The starting design is an 86-residue minibinder that lays two helices against a helical face of a kinase from Bacteroidota.

Target sequence: MVILVMGLPGSGKSYFARQLAALTGAEYINSDKVRRVMLEAATYSDKEKWMVYDEMLRMAVVAAGRDVVLDATFYTQALRMAFTRALEETGRVAFIEVVADEALIRERLRRPRRDSDANFEVYKEMKELWEPLSEPHLVLRSTNENIDSLLDQAMEYIHSEIYEQGTDR

Starting design: NFKKKIEKFLKGYFAEVFALYRSFFRKIRKVLKNSSKLSSKSVKEKKKKVVKEFNKEYDKARSEFYSRLDELIEKEKKKKKKKKKQ

Backbone model:
Amino acid sequence: MVILVMGLPGSGKSYFARQLAALTGAEYINSDKVRRVMLEAATYSDKEKWMVYDEMLRMAVVAAGRDVVLDATFYTQALRMAFTRALEETGRVAFIEVVADEALIRERLRRPRRDSDANFEVYKEMKELWEPLSEPHLVLRSTNENIDSLLDQAMEYIHSEIYEQGTDR
Amino acid sequence: NFKKKIEKFLKGYFAEVFALYRSFFRKIRKVLKNSSKLSSKSVKEKKKKVVKEFNKEYDKARSEFYSRLDELIEKEKKKKKKKKKQ
Repeated sequence: MVILVMGLPGSGKSYFARQLAALTGAEYINSDKVRRVMLEAATYSDKEKWMVYDEMLRMAVVAAGRDVVLDATFYTQALRMAFTRALEETGRVAFIEVVADEALIRERLRRPRRDSDANFEVYKEMKELWEPLSEPHLVLRSTNENIDSLLDQAMEYIHSEIYEQGTDR
Repeated sequence: NFKKKIEKFLKGYFAEVFALYRSFFRKIRKVLKNSSKLSSKSVKEKKKKVVKEFNKEYDKARSEFYSRLDELIEKEKKKKKKKKKQ
């Protein structure tokens, strides 16, 4: 099974996705890590964007037959469709969107771990670019205290996707 | 115009890459179809060869695309400089 975990910066997406991958033993593929490896040599930002997703898709294709958790914003319909079309032969593709209250995102970006003003501006920019999901999906609302509840909901959703496809044969 | 040229170029690249994905999955299915006739070690080795071939073809397609994209971008920059000097 391939799981697309998507969400805006500051949503808690990557923390959830890492925990889900660990719980399921899935291959974990993160866009920020791919960007860092690939773009040490690249200088054009539009090339950056599609090159990162292009490499993530190659990595997911090569991992065919294993469970995979893909961790990126996936902010456009075109990106989600490209991944679904490429990976539909591997079996089930599931969508999980991670969100958080804007007040919580603002609070997370105030912590001394980062220079936060640019991070909240990035959040606002990505929010304006965000296209609503049209596919069946799970929405998880991240708080600072509910990771176990999120993982339980995700596991129920994943099992439900397997069961429903089994009944439609 | 330049944006339309880029979009057409990207569409061509993705069509090529999706053909590579379909070929990869076809070859993997063929290895698995024949797996009852082969040892577990032989199946693993055949899968590794398919992956290696796919990555080689994919890297070649991406490298060629990147090189051609850079040429298109440089050509457009030169056109803008000539217009400013005229």

On binder helix 1, Leu10 touches target Trp50, Tyr13 hydrogen-bonds to target Asp54, and Phe18, Tyr21, Phe24 and Phe25 cover a largely nonpolar patch around target Val61 and Ala86. Helix 2 sets Phe54 against target Arg58, Val61 and Val62. Salt bridges join binder Arg29, Asp59, Arg62 and Asp70 to the target. All structures and effects on binding are computational predictions, and none has been measured.

## Round 1

On this prediction, Val51→Ile would leave binding about the same. Both side chains touch target Val62 from helix 2, and the extra methyl group finds no new partner. The starting design remains the working design.

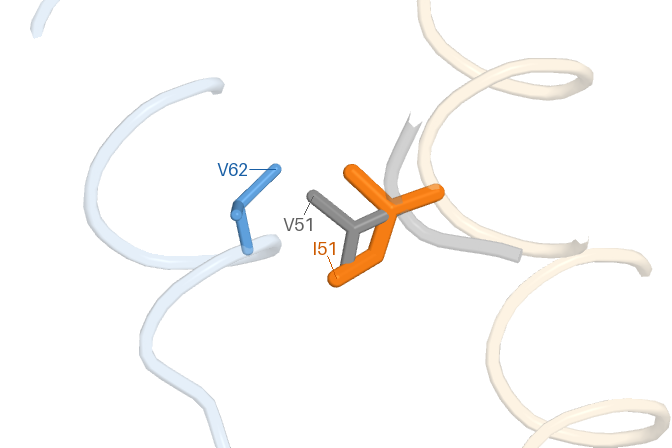
Val51→Ile beside target Val62, with the old side chain gray, the new one orange and target residues blue. These views use one predicted model apiece and draw its polar contacts as dashes; the discussion ignores those that don't recur across predictions.

## Round 2

The predicted affinity conferred by Phe54→Tyr trails that of the working design. The ring still lies against target Arg58, Val61 and Val62, so the contacts do not explain the decline. Possibly the hydroxyl is costly to bury near the valines. Phe54 stays.

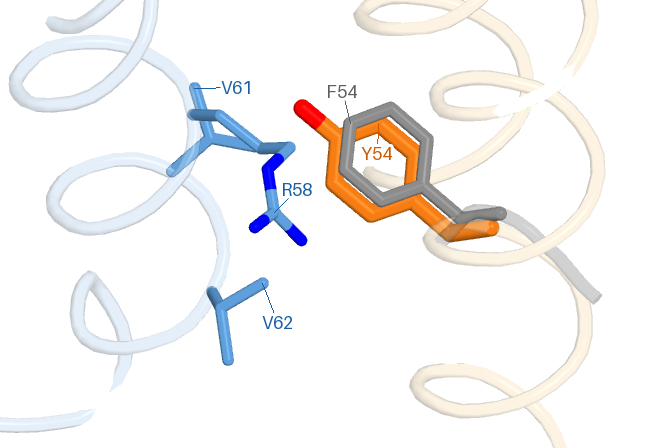
Phe54→Tyr with target Arg58, Val61 and Val62.

## Round 3

With Tyr66→Phe, the binder is expected to be an essentially unchanged partner. Without its hydroxyl, this helix 2 ring reaches target Trp50 and Met51 as well as Lys47. Binder Asn55 loses its hydrogen bond to target Arg58, perhaps offsetting the added packing. The mutation is not kept.

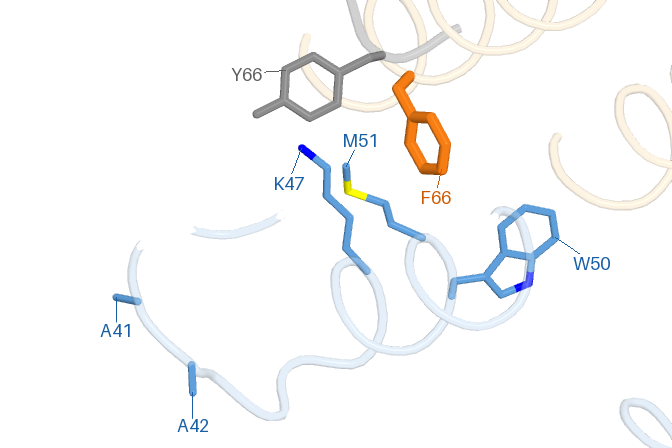
Tyr66→Phe with target Ala41, Ala42, Lys47, Trp50 and Met51.

## Round 4

For the Tyr58→His variant, computed affinity improves. The smaller ring stays against target Arg58 but gives up tyrosine's hydrogen bonds to the side chain and backbone of target Asp54. Binder Phe14 gains contact with target Trp50, but it also did so in earlier variants that brought no benefit, so the contacts leave the improvement unexplained. His58 enters the working design.

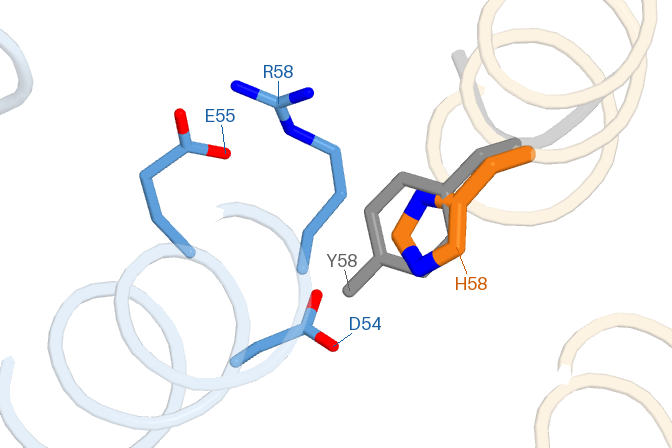
Tyr58→His with target Asp54, Glu55 and Arg58.

## Round 5

Combining Tyr13→Phe, Phe54→Glu, His58→Phe and Phe65→His greatly worsens predicted affinity. The binder shifts, positions 54, 58 and 65 make no stable contact, and Phe13 cannot hydrogen-bond to target Asp54. Binder Tyr21 and Phe25 also leave target Val61. A carboxylate facing the valines is a plausible cause, though it is not isolated. The set is discarded.

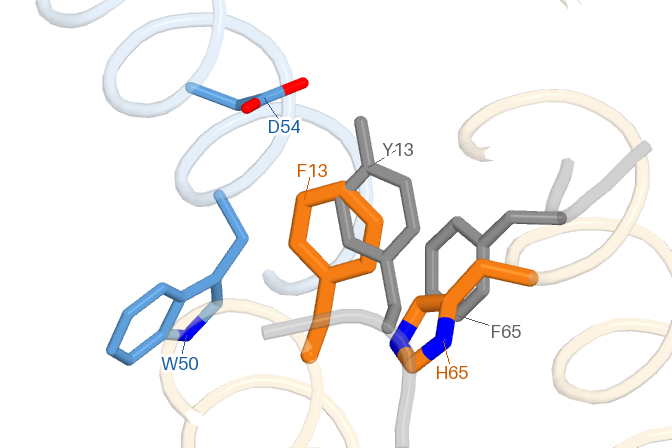
Tyr13→Phe and Phe65→His with target Trp50 and Asp54.

## Round 6

On this prediction, Phe14→Ile with Phe24→Leu would make binding much weaker. No reliable complex is obtained. These helix 1 rings had touched target Trp50 and the Val61–Val62 pair, respectively, and smaller aliphatic groups may cover those surfaces less well. Neither mutation is kept.

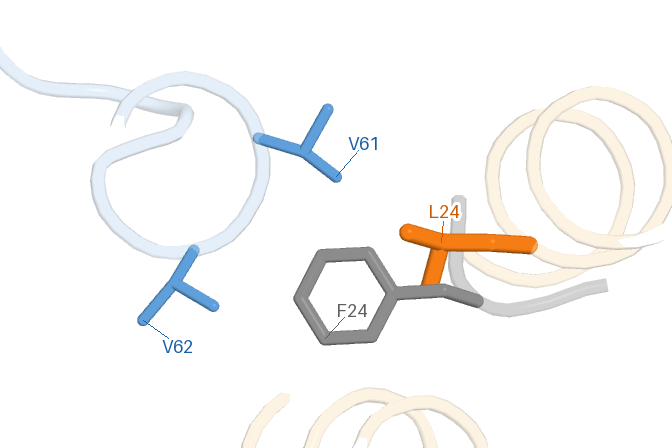
Phe24→Leu with target Val61 and Val62.

## Round 7

Together, Phe18→Gln, Arg22→His, Phe65→His and Tyr66→Phe confer a predicted affinity about equal to the working design's. Gln18 trades target Ala82 for Arg85 while keeping Ala86, and His22 hydrogen-bonds to target Glu89, which arginine only grazed. His65 loses a marginal contact with target Trp50. Phe66 adds target Lys47 but forfeits the hydrogen bond that Tyr66 makes to target Asp54 in the working design. Gains and losses may cancel, and nothing is carried forward.

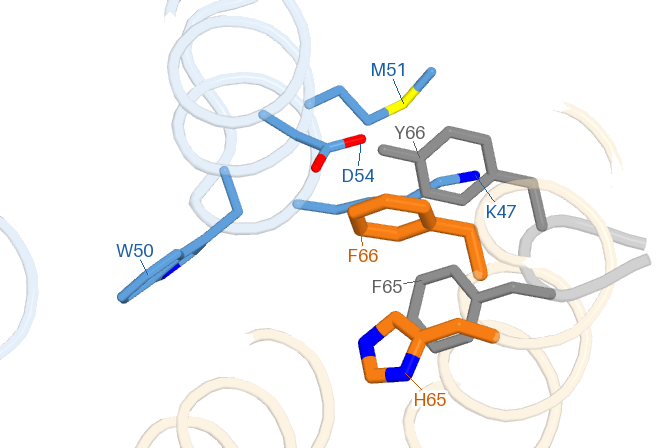
Tyr66→Phe and Phe65→His with target Lys47, Trp50, Met51 and Asp54.

## Round 8

With Leu10→Lys, Phe14→Gly, Glu57→Lys and Ile73→Ser, the binder is expected to be a far looser partner. Its placement becomes uncertain. Binder Leu10 and Phe14 had both touched target Trp50, while positions 57 and 73 had no stable contact. Glycine removes a ring and may destabilize helix 1, although any of the mutations could contribute. All are dropped.

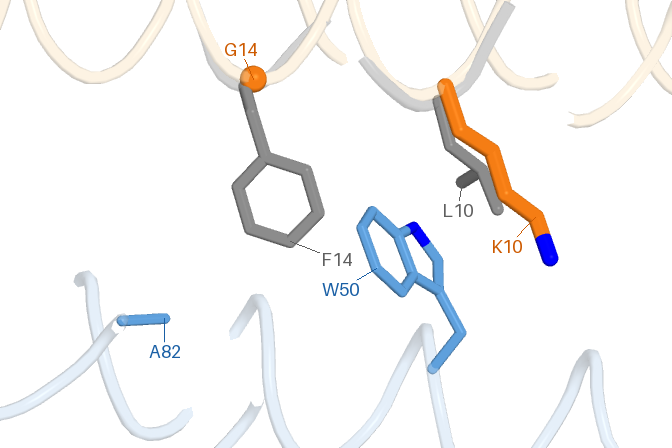
Phe14→Gly and Leu10→Lys with target Trp50 and Ala82.

## Round 9

For the Tyr21→Asp, Phe25→Trp variant, computed affinity declines sharply. No dependable pose emerges. Tyr21 had covered target Leu57, Val61 and Ala86, a poor environment for a charge. Phe25 had fitted among target Val61, Ala64, Glu89 and Thr90, where tryptophan may be too bulky. Both original residues stay.

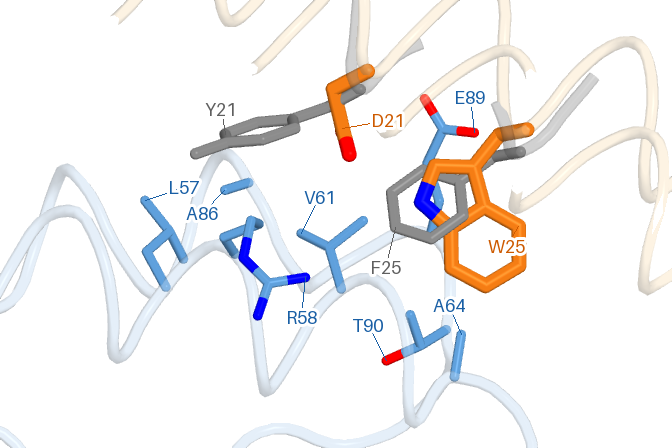
Phe25→Trp and Tyr21→Asp, overlaid on the earlier design's pose, with target Leu57, Val61, Ala64, Ala86, Glu89 and Thr90.

## Round 10

Introducing Arg22→Leu, Arg29→Trp, Phe54→Met and Asn55→His worsens predicted affinity severely. The binder cannot be placed with confidence. The set removes Arg29's salt bridge to target Glu89 and Phe54's ring from the valine patch, and it disturbs Asn55's hydrogen bond to target Arg58. These possible costs cannot be separated, and the set is discarded.

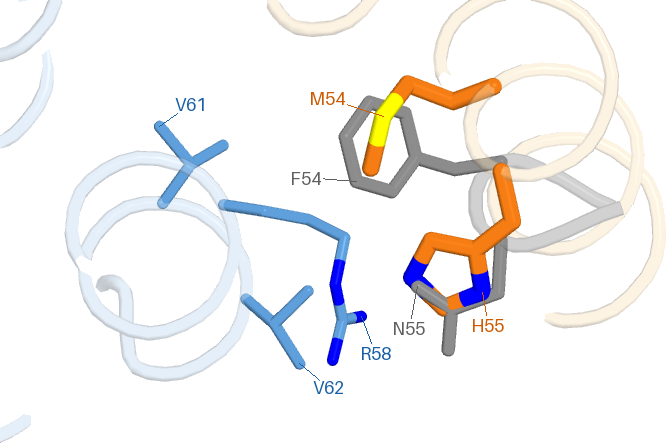
Phe54→Met and Asn55→His with target Arg58, Val61 and Val62.

## Round 11

On this prediction, Phe14→Leu with Tyr21→Arg would weaken binding greatly. The pose is again unresolved. Leucine replaces the ring beside target Trp50, and arginine brings a charge to the nonpolar surface at target Leu57 and Val61. Together with round 9, this suggests that position 21 suits neither charge, though it never changes alone. The working design stands.

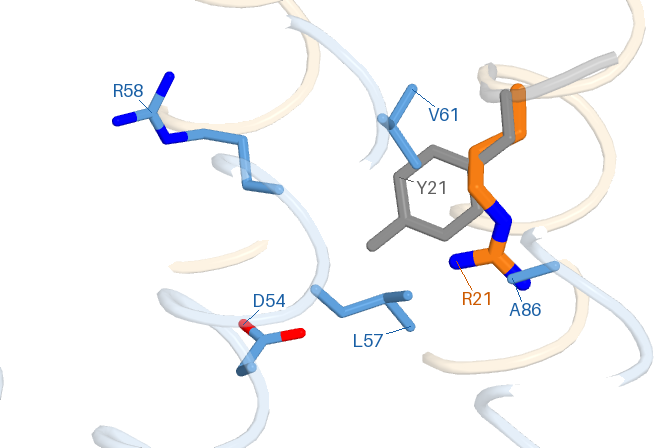
Tyr21→Arg with target Asp54, Leu57, Arg58, Val61 and Ala86.

## Round 12

The predicted affinity conferred by Leu10→Trp, Arg29→Tyr, Arg62→His and Phe65→Met falls far below the working design's. No reliable arrangement is found. Binder Arg62 had paired with target Asp54 and Glu55, and Arg29 with target Glu89. Their largely neutral replacements probably cannot sustain those salt bridges, and Trp10 may crowd target Trp50. None is kept.

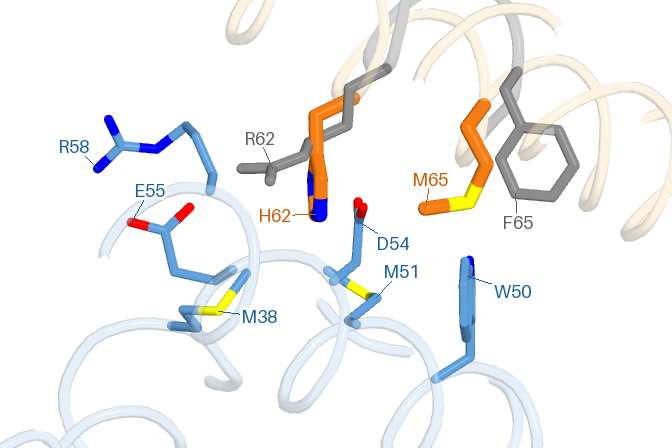
Arg62→His and Phe65→Met, overlaid on the earlier design's pose, with target Met38, Trp50, Met51, Asp54, Glu55 and Arg58.

## Round 13

With Leu10→Lys and Tyr66→Phe, the binder is expected to be a tighter partner. Lys10 still rests on target Trp50, presumably through its hydrocarbon stem. Phe66 loses the hydrogen bond to target Asp54 but packs against target Lys47, Trp50 and Met51, and binder Arg62 settles against target Glu55. Phe66 appeared earlier without benefit, but in other backgrounds, so the credit stays with the pair. Both join the working design.

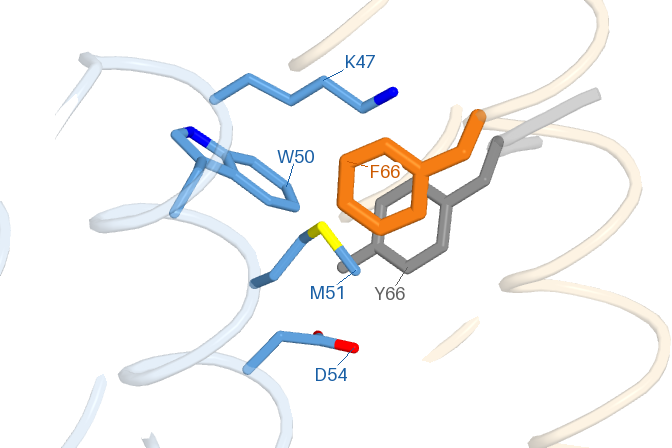
Tyr66→Phe with target Lys47, Trp50, Met51 and Asp54.

## Round 14

For the variant with Phe14→Glu, Phe24→Tyr, Phe65→Ala and Leu69→Tyr, computed affinity improves. Glu14 leaves target Trp50 for a salt bridge with target Arg85, and Tyr24 keeps a ring on target Val61 and Val62. Ala65 largely withdraws from Trp50, while Tyr69, replacing a leucine that had no stable contact, packs against target Trp50 and Lys47 and hydrogen-bonds to target Asp46.

Binder Phe9 now also reaches Trp50, and Lys10 pairs with Asp46. The gain may come from new polar contacts made while Trp50 stays covered. Evidently position 14 need not be aromatic in this background. All four mutations are carried forward.

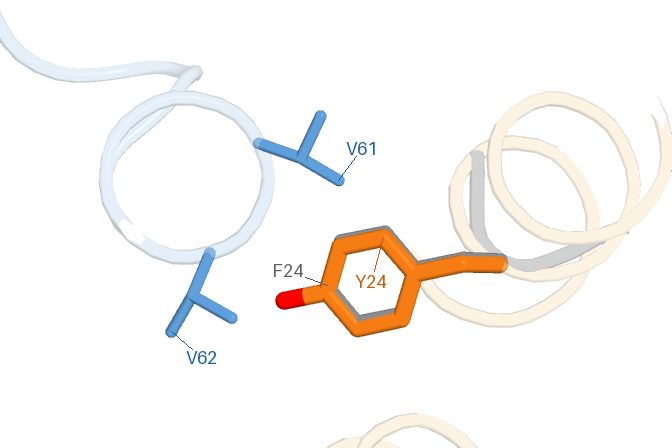
Phe24→Tyr with target Val61 and Val62.

## Round 15

Pairing Phe54→Ile with Phe66→Trp greatly worsens predicted affinity. No trustworthy complex results. Branched isoleucine may not reproduce the flat ring's fit against target Arg58, Val61 and Val62, and tryptophan may overfill the space among target Lys47, Trp50, Met51 and Asp54. Both phenylalanines stay.

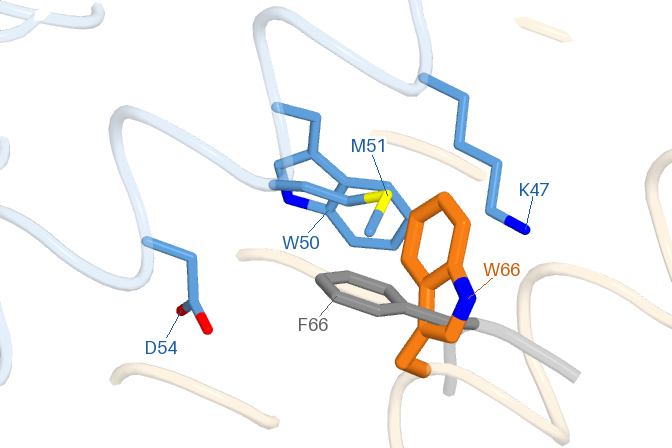
Phe66→Trp, overlaid on the earlier design's pose, with target Lys47, Trp50, Met51 and Asp54.

## Round 16

On this prediction, Phe18→Leu would make little difference to binding. Leucine keeps target Arg85 and Ala86 but loses Ala82, and binder Glu14's salt bridge to Arg85 disappears. Neither lost contact therefore seems essential. The working design keeps Phe18.

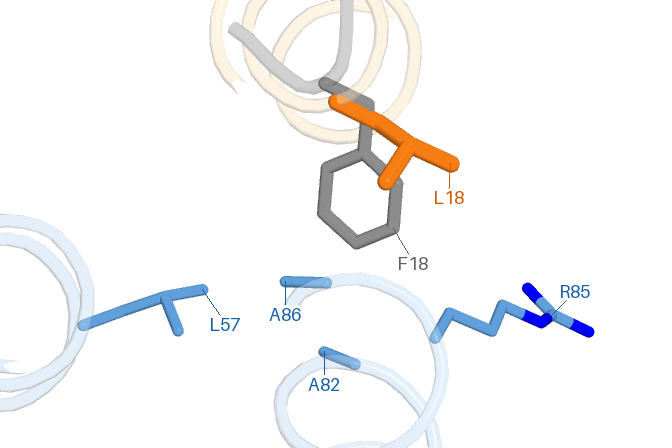
Phe18→Leu with target Leu57, Ala82, Arg85 and Ala86.

## Round 17

The predicted affinity conferred by Phe25→Met, Asn55→Leu, Arg62→Lys and Asp70→Ala trails the working design's by a wide margin. The binder's position is uncertain. Met25 removes a ring beside target Val61, Leu55 cannot hydrogen-bond to target Arg58, and Ala70 cannot pair with target Lys47. Lys62 keeps its charge but may span target Asp54 and Glu55 less well. No single cause is established, and the set is discarded.

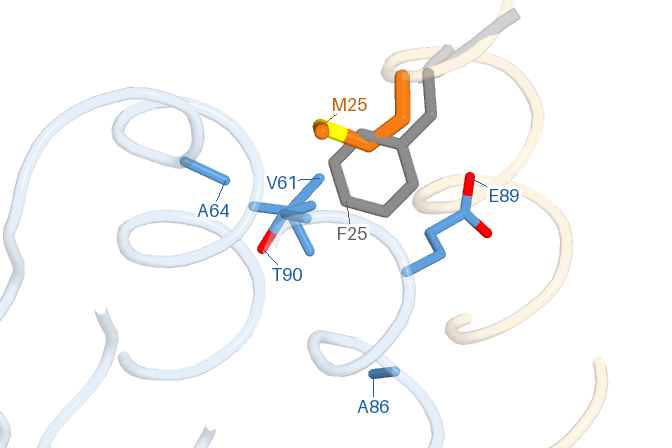
Phe25→Met, overlaid on the earlier design's pose, with target Val61, Ala64, Ala86, Glu89 and Thr90.

## Round 18

With Val51→Ala, Phe54→Val, Asn55→Glu and Tyr69→Arg, the binder is expected to be a much looser partner. No convincing pose is found. Ala51 and Val54 offer less nonpolar surface to target Val62, and Arg69 replaces a ring with a positive charge near target Lys47. Glu55 on the binder could in principle pair with target Arg58, but any benefit is not apparent. None is kept.

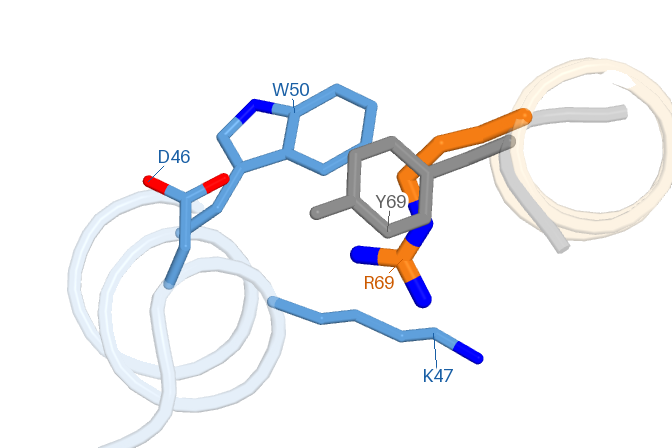
Tyr69→Arg, overlaid on the earlier design's pose, with target Asp46, Lys47 and Trp50.

## The final design and the target's preferences

The best design is that of round 14, carrying Leu10→Lys, Phe14→Glu, Phe24→Tyr, Tyr58→His, Phe65→Ala, Tyr66→Phe and Leu69→Tyr. It is predicted to bind far better than the starting design, with a confidently modelled interface.

Final sequence: NFKKKIEKFKKGYEAEVFALYRSYFRKIRKVLKNSSKLSSKSVKEKKKKVVKEFNKEHDKARSEAFSRYDELIEKEKKKKKKKKKQ

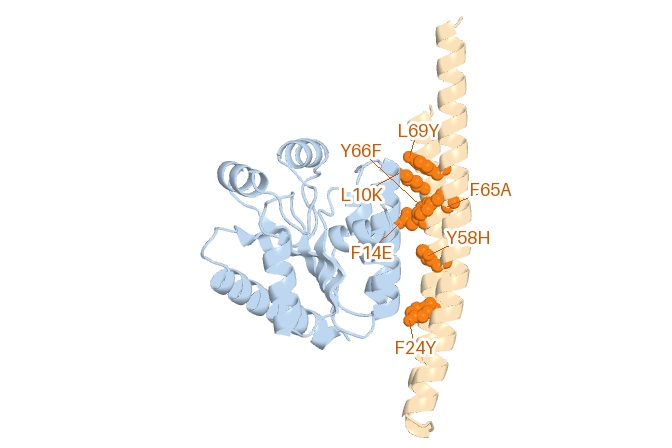
The final complex, with the target pale blue, the binder pale orange and side chains that differ from the start as orange spheres.

The predictions favor aromatic cover of the patch around target Val61 and Val62, supplied by binder Tyr21, Phe25, Phe54 and a phenylalanine or tyrosine at 24. Every variant replacing Phe54 fares worse, including the one that only adds a hydroxyl. Around target Trp50, they favor packing from binder Phe9, Lys10, Tyr13, Phe66 and Tyr69. Against target Arg58, histidine is preferred to tyrosine at binder position 58. Positions 18 and 51 tolerate similar nonpolar residues.

The favored design also matches the target's polar groups: binder Lys10 and Tyr69 meet Asp46, Asp70 meets Lys47, Tyr13 and Arg62 meet Asp54, Asn55 meets Arg58, and Arg29 meets Glu89. The predictions argue against charge at binder positions 21 and 54, tryptophan at 10, 25 or 66, and loss of Arg29, Asn55 or Arg62, although these cautions all rest on mutations tested in combination.